The starting design is a 93-residue minibinder whose first and third helices lie against its target, an SHSP domain-containing protein from Methanoculleus. All structures and outcomes described here are computed by a model, and none is measured.

Target sequence: MEQKEFSCPFRKAFGPEMCGMHRRLHEMIAAPGQRMISVVRGAGIPVDIRDLEDEVAVVADLPGVASGDVTIRLTGPMALRITVRQREEEREGYAVRERLSGEMTRVVNLPAEVTDEGAAAALRNGVLAVRLRKVLEEQGVEIPVREG

Starting design: SRAEYLMRRFQEAMQDLKDVLKDFENKYEKLYKAAGKITIKELKELMRDARRKMRKLKKKYKELTPAQLQNMLLVIAAFEEMMEAMLRKLKAR

Modelled complex:
Amino acid sequence: MEQKEFSCPFRKAFGPEMCGMHRRLHEMIAAPGQRMISVVRGAGIPVDIRDLEDEVAVVADLPGVASGDVTIRLTGPMALRITVRQREEEREGYAVRERLSGEMTRVVNLPAEVTDEGAAAALRNGVLAVRLRKVLEEQGVEIPVREG
Amino acid sequence: SRAEYLMRRFQEAMQDLKDVLKDFENKYEKLYKAAGKITIKELKELMRDARRKMRKLKKKYKELTPAQLQNMLLVIAAFEEMMEAMLRKLKAR
């Protein structure tokens, strides 16, 4: 039985960092359970999305989370990744433990293409508010025909 | 059972994403082999194709559990991130 080595067709043009991203992507597909704790926690983050005229507004509940522990990244033109890196405190005596805590990752599907230019994000009273400007639809400018 | 059905559907979703990634790789390799490089226009075309396929997968697998959906979306996000990094590197040349 032949075991196939992982190969990266992108190394020559894009370098070893790209091969790292490529390998990670294959690993995520092959072993989705390895990230399940962070994903289960992130799926519990309540999120509202508003599709406005010139922007998309995302509001997420992150009670007790400090702004320094939140990372927000556009991973593509229609996807926002919210990552919370929060240290869990070891405590004893829990009779019930339902609060979201620890590391969490949530991907938010956006209803329109957005750009990070002019993006704004704020965390206040445990509520994260992100505003993202929509990408204007590219339309060719009509070239006027003039009489010579 | 329903749990077994949804687990099978999730495995199918991962396989479909693998197929999209392999198709992207194969198309890239053909272009690179032909010219020893890839142009920004060619890369954008590959990216558009992969994104279209991934959008179809999001619709196809809407019935997954919230955790399964997030897991699938994280794979899609990682794929998007890789493609954007590729594009950024080409534009920096």

The binder's first helix follows a largely greasy stretch of the target that includes L25, I29 and P32. Its third helix reaches from target V40, past M28, to M18 and F14, and also meets the strand residues T75 and V107. The second helix contributes at the edge. Each trial makes a swap in the working design, the best one so far, and is judged against it.

Trial 1. What does L17F do in the binder's first helix?

Result: The swap is predicted to be neutral and is not kept. Leucine only grazes target I29, and the larger phenylalanine ring does no more.

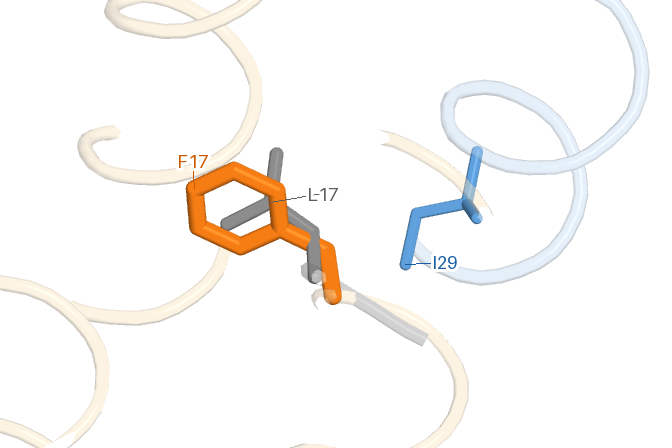
L17F beside target I29, with the old side chain in gray, the new one in orange and the target in blue. Each close-up shows one of several predicted models, with close polar atoms joined by dashes; the text follows the consensus of the predictions, so the two can differ.

Trial 2. How does E80S fare in the third helix?

Result: The calculation has no preference, so E80 stays. Glutamate rests against target G76, whereas serine hydrogen-bonds to the backbone of target T75. This appears to be an even trade.

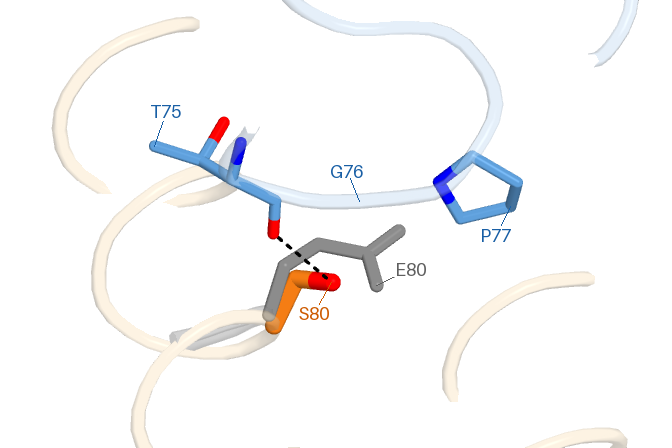
E80S with target T75, G76 and P77.

Trial 3. What follows from A67V, early in the third helix?

Result: By the model, the variant is about as likely to bind, and it is set aside. Valine meets target V40 just as alanine does. Nearby, binder N71 loses hydrogen bonds to target P32 and R35 and gains one to the backbone of G33.

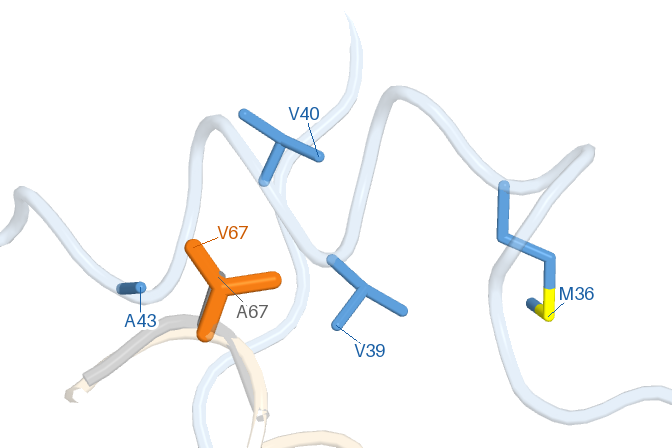
A67V with target M36, V39, V40 and A43.

Trial 4. What happens when Y28R puts a charge in the first helix?

Result: The prediction is neutral, and tyrosine remains. Its ring lies against target P9, F10 and F14. Arginine keeps the F10 contact and hydrogen-bonds to the backbone of P9, which may offset the loss of the ring.

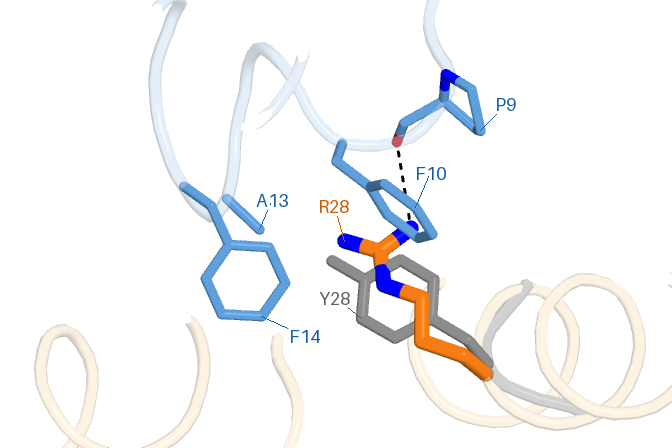
Y28R with target P9, F10, A13 and F14.

Trial 5. How does the third helix respond to Q70W?

Result: The swap is neither favored nor disfavored, and is not adopted. Glutamine touches target A43, R106 and V107 and hydrogen-bonds to the V107 backbone. With tryptophan the binder shifts and the ring meets target M104 instead, so the comparison involves a different placement as well as a different side chain.

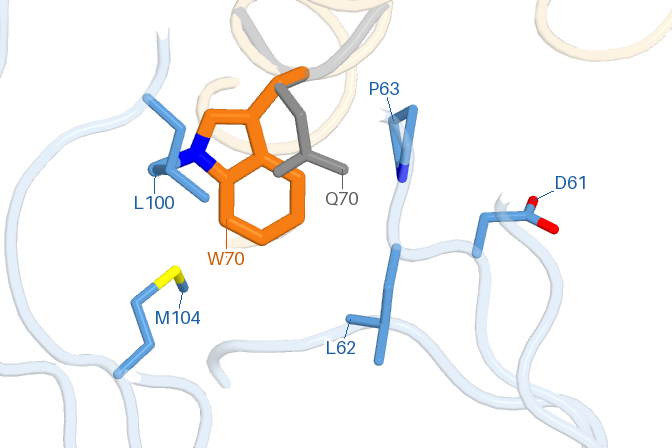
Q70W, with the old binder laid onto the new pose, near target D61, L62, P63, L100 and M104.

Trial 6. What is the effect of N71D, one position along?

Result: It is predicted to be neutral, leaving the working design unchanged. Asparagine hydrogen-bonds to target R35 and the backbone of P32. Aspartate sits against R35 and forms a salt bridge with it, apparently replacing one polar arrangement with another of similar worth.

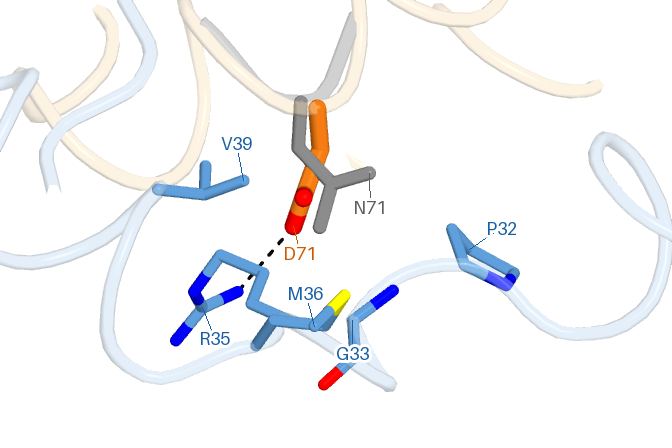
N71D with target P32, G33, R35, M36 and V39.

Trial 7. What does E80T do in the third helix?

Result: The model rates the two about equally, and glutamate stays. Threonine gives up the contact with target G76 and finds no lasting partner. Together with the serine result, this suggests that little depends on this side chain.

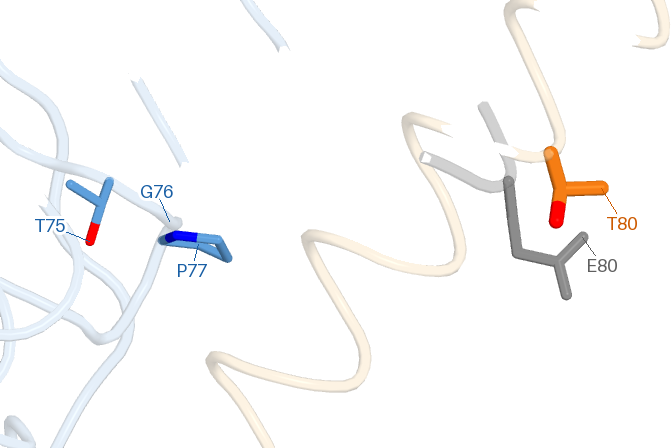
E80T with target T75, G76 and P77.

Trial 8. How does M82L fare, further along the same helix?

Result: The variant is no more or less likely to bind, by the model, and is dropped. Methionine nestles among target F10, M21, H22 and L25, while leucine meets M18 and H22. The patch seems to accept either hydrophobic shape.

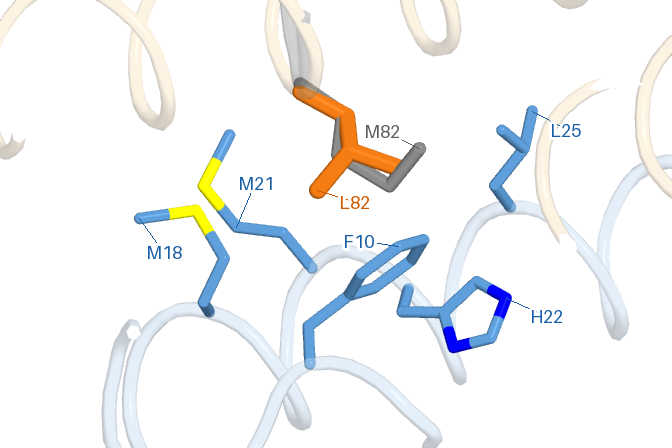
M82L with target F10, M18, M21, H22 and L25.

Trial 9. What comes of reversing a charge in the first helix with K18D?

Result: The reversal is predicted to be neutral and is not carried forward. Both side chains touch target I29, and neither forms a salt bridge with the target, which may be why the sign of the charge matters little.

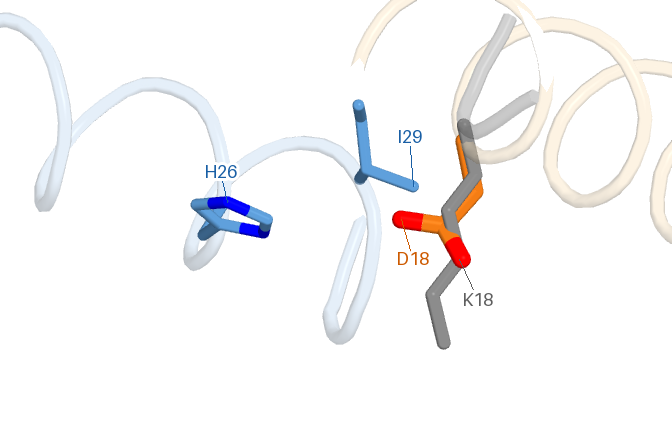
K18D with target H26 and I29.

Trial 10. What does L73R do where the third helix faces the target's strands?

Result: The calculation finds little difference, so leucine stays. It contacts target V107 and N109, whereas the arginine has no stable partner. Elsewhere, binder M7 picks up target I37, and binder F10 and Q68 pick up target M36, perhaps making up for the loss.

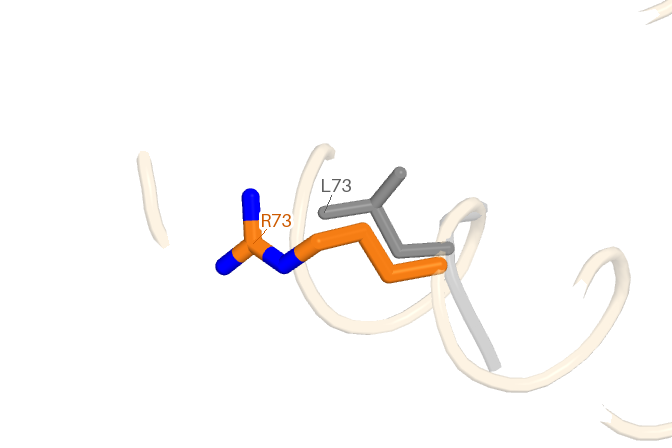
L73R, with the old binder laid onto the new pose and no target residue near enough to draw.

Trial 11. How does M14D fare in the first helix?

Result: The swap is predicted to be deleterious and is rejected. Methionine spans target I29 and P32, but aspartate reaches only P32, and binder F10 and N71 lose their hold on that proline. The I29 contact also disappears in several neutral trials, so the likelier cost is placing a charge against a nonpolar surface and unsettling its neighbors.

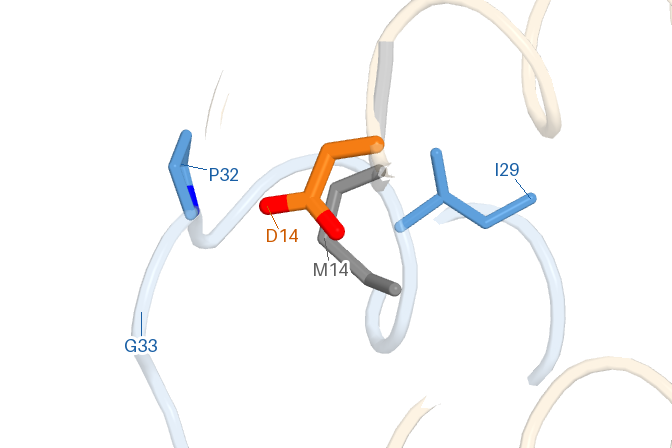
M14D with target I29, P32 and G33.

Trial 12. What happens when E81Q removes a charge from the third helix?

Result: The predicted effect is neutral, and E81 remains. Glutamate forms salt bridges with target R73 and R81, touches M21, and shares a backbone hydrogen bond with T75. Glutamine merely brushes M21. The contacts do not explain why so much is lost at no apparent cost.

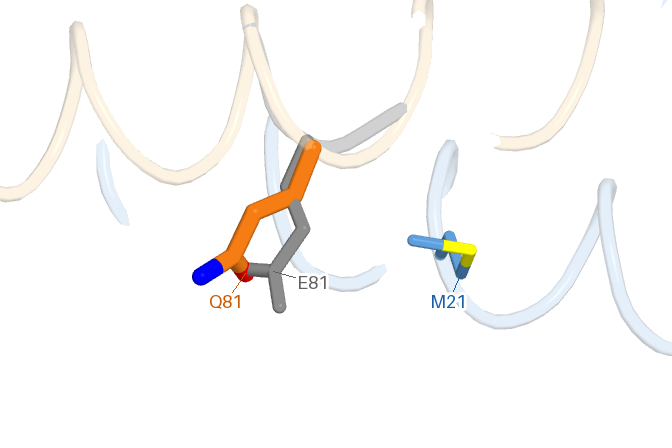
E81Q beside target M21, with the old binder laid onto the new pose.

Trial 13. What is the effect of N71Y in the third helix?

Result: The swap is predicted to be beneficial and enters the working design. Asparagine offers hydrogen bonds to target P32 and R35. Tyrosine settles among target M28, P32, R35, M36 and V39 and hydrogen-bonds to the backbone of M28. Binder F10 also gains target M36, and binder L74 trades target T105 for M28. Since aspartate here is neutral, the gain plausibly comes from filling a mostly hydrophobic pocket with a ring that can still form a hydrogen bond.

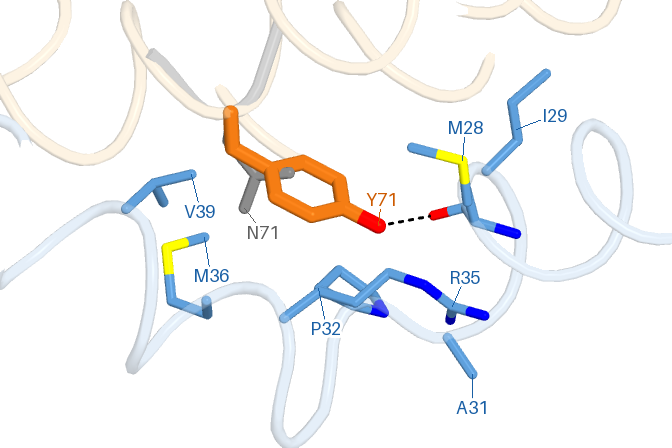
N71Y among target M28, P32, R35, M36 and V39.

Trial 14. With Y71 in place, what does A78S do in the middle of the third helix?

Result: The calculation favors it, and serine is carried forward. Both small side chains rest against target M28. Serine adds a hydroxyl, but no new hydrogen bond to the target appears, so the contacts leave the gain unexplained.

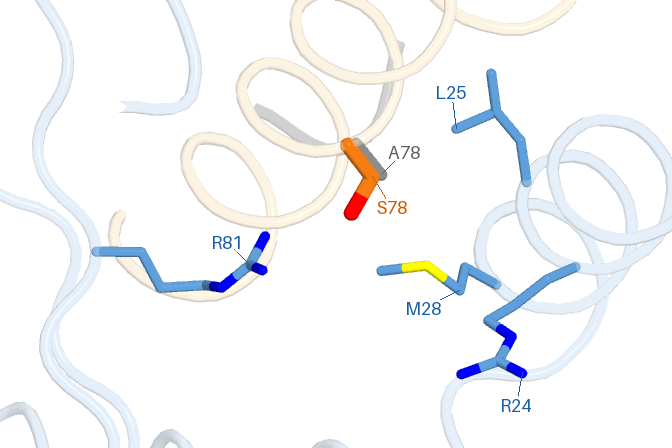
A78S with target R24, L25, M28 and R81.

Trial 15. How does E81Q fare in a working design carrying Y71 and S78?

Result: This variant is less likely to bind, by the model, and glutamate is retained. Glutamine keeps the contact with target M21 and the backbone hydrogen bond with T75, but loses the salt bridges to target R73 and R81 and the close fit against T75. Charge pairing may matter here, yet the same swap is neutral in trial 12, so its value seems to depend on the rest of the binder.

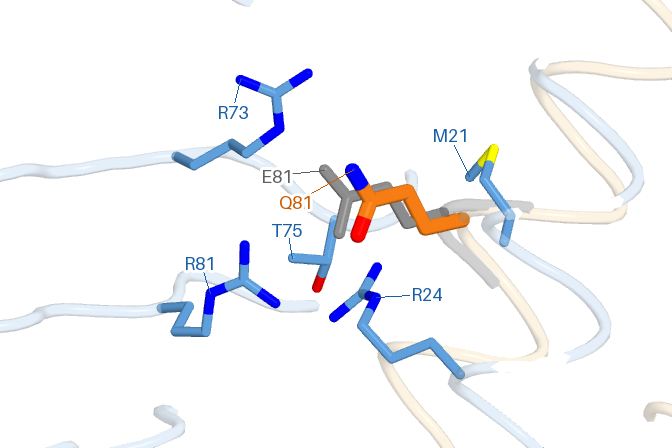
E81Q with target M21, R24, R73, T75 and R81.

Trial 16. What follows from A67G, early in the third helix?

Result: The variant is more likely to bind, by the model, and becomes the working design. Alanine presses against target V40, while glycine only skims M36, V39, V40 and A43. Glycine usually costs a helix some stability, but removing the side chain may let this end sit more comfortably. That reading is tentative, because the larger valine is neutral in the starting design.

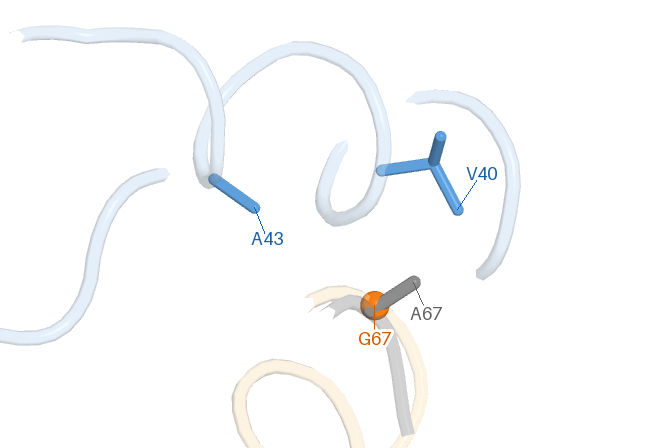
A67G with target V40 and A43.

Trial 17. What does M86L do late in the third helix?

Result: It is predicted to be neutral, and methionine stays. Leucine covers the same target residues, F10, F14 and M18, as might be expected of a similarly sized hydrophobic group. Binder K89 gains a contact with target M18 and loses its hydrogen bond to the F14 backbone.

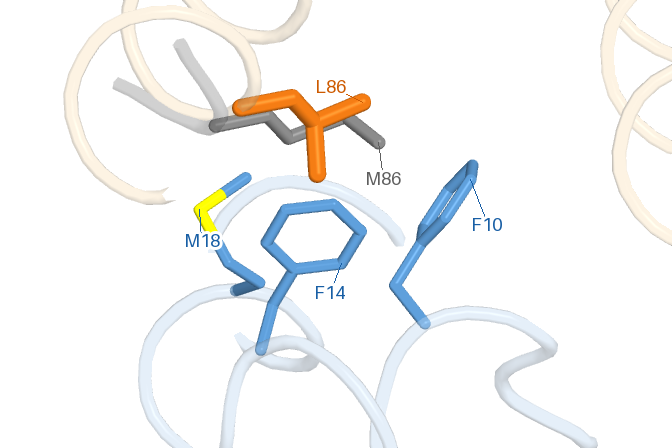
M86L with target F10, F14 and M18.

Trial 18. How does M86A fare at the same position?

Result: The calculation neither favors nor disfavors it, and it is not kept. Alanine loses target F10 but still touches F14 and M18, while binder M82 takes over a contact with M18 from binder A85. A long side chain seems unnecessary here.

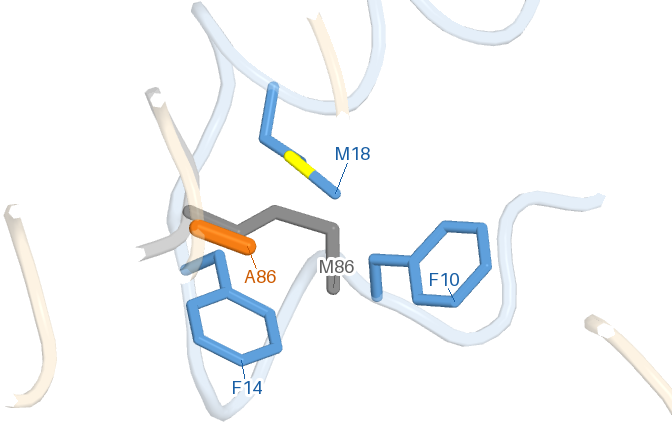
M86A with target F10, F14 and M18.

The best design overall carries A67G, N71Y and A78S. The calculation favors it over the start by a large margin, and the model is confident of its interface.

Final design: SRAEYLMRRFQEAMQDLKDVLKDFENKYEKLYKAAGKITIKELKELMRDARRKMRKLKKKYKELTPGQLQYMLLVIASFEEMMEAMLRKLKAR

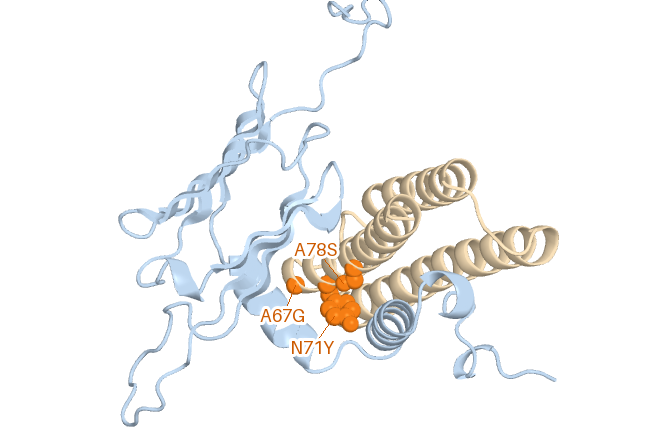
The whole final complex, with the target in pale blue, the binder in pale orange and the side chains that differ from the start as orange spheres.

Against this target, the predictions favor a binder that covers the hydrophobic helical surface and reaches the adjoining strands. The clearest preference is for tyrosine at binder position 71, filling the pocket formed by target M28, P32, R35, M36 and V39. Serine at 78 and glycine at 67 are also favored, for less certain reasons, and both are tested only alongside Y71.

Binder position 14 is predicted to do better with nonpolar methionine against target I29 than with aspartate. At binder position 81, the model prefers glutamate facing the target's arginines once Y71 and S78 are present. Binder L21, L74, V75 and F79 supply further hydrophobic contact, and E25 hydrogen-bonds to target H22 and H26, though no swap tests these. Binder positions 82 and 86 accept the other nonpolar residues tried, and the swaps at 17, 18, 28, 70, 73 and 80 make little predicted difference. The changes to avoid, by the model, are adding a negative charge at binder position 14 and removing the one at 81 from the improved design.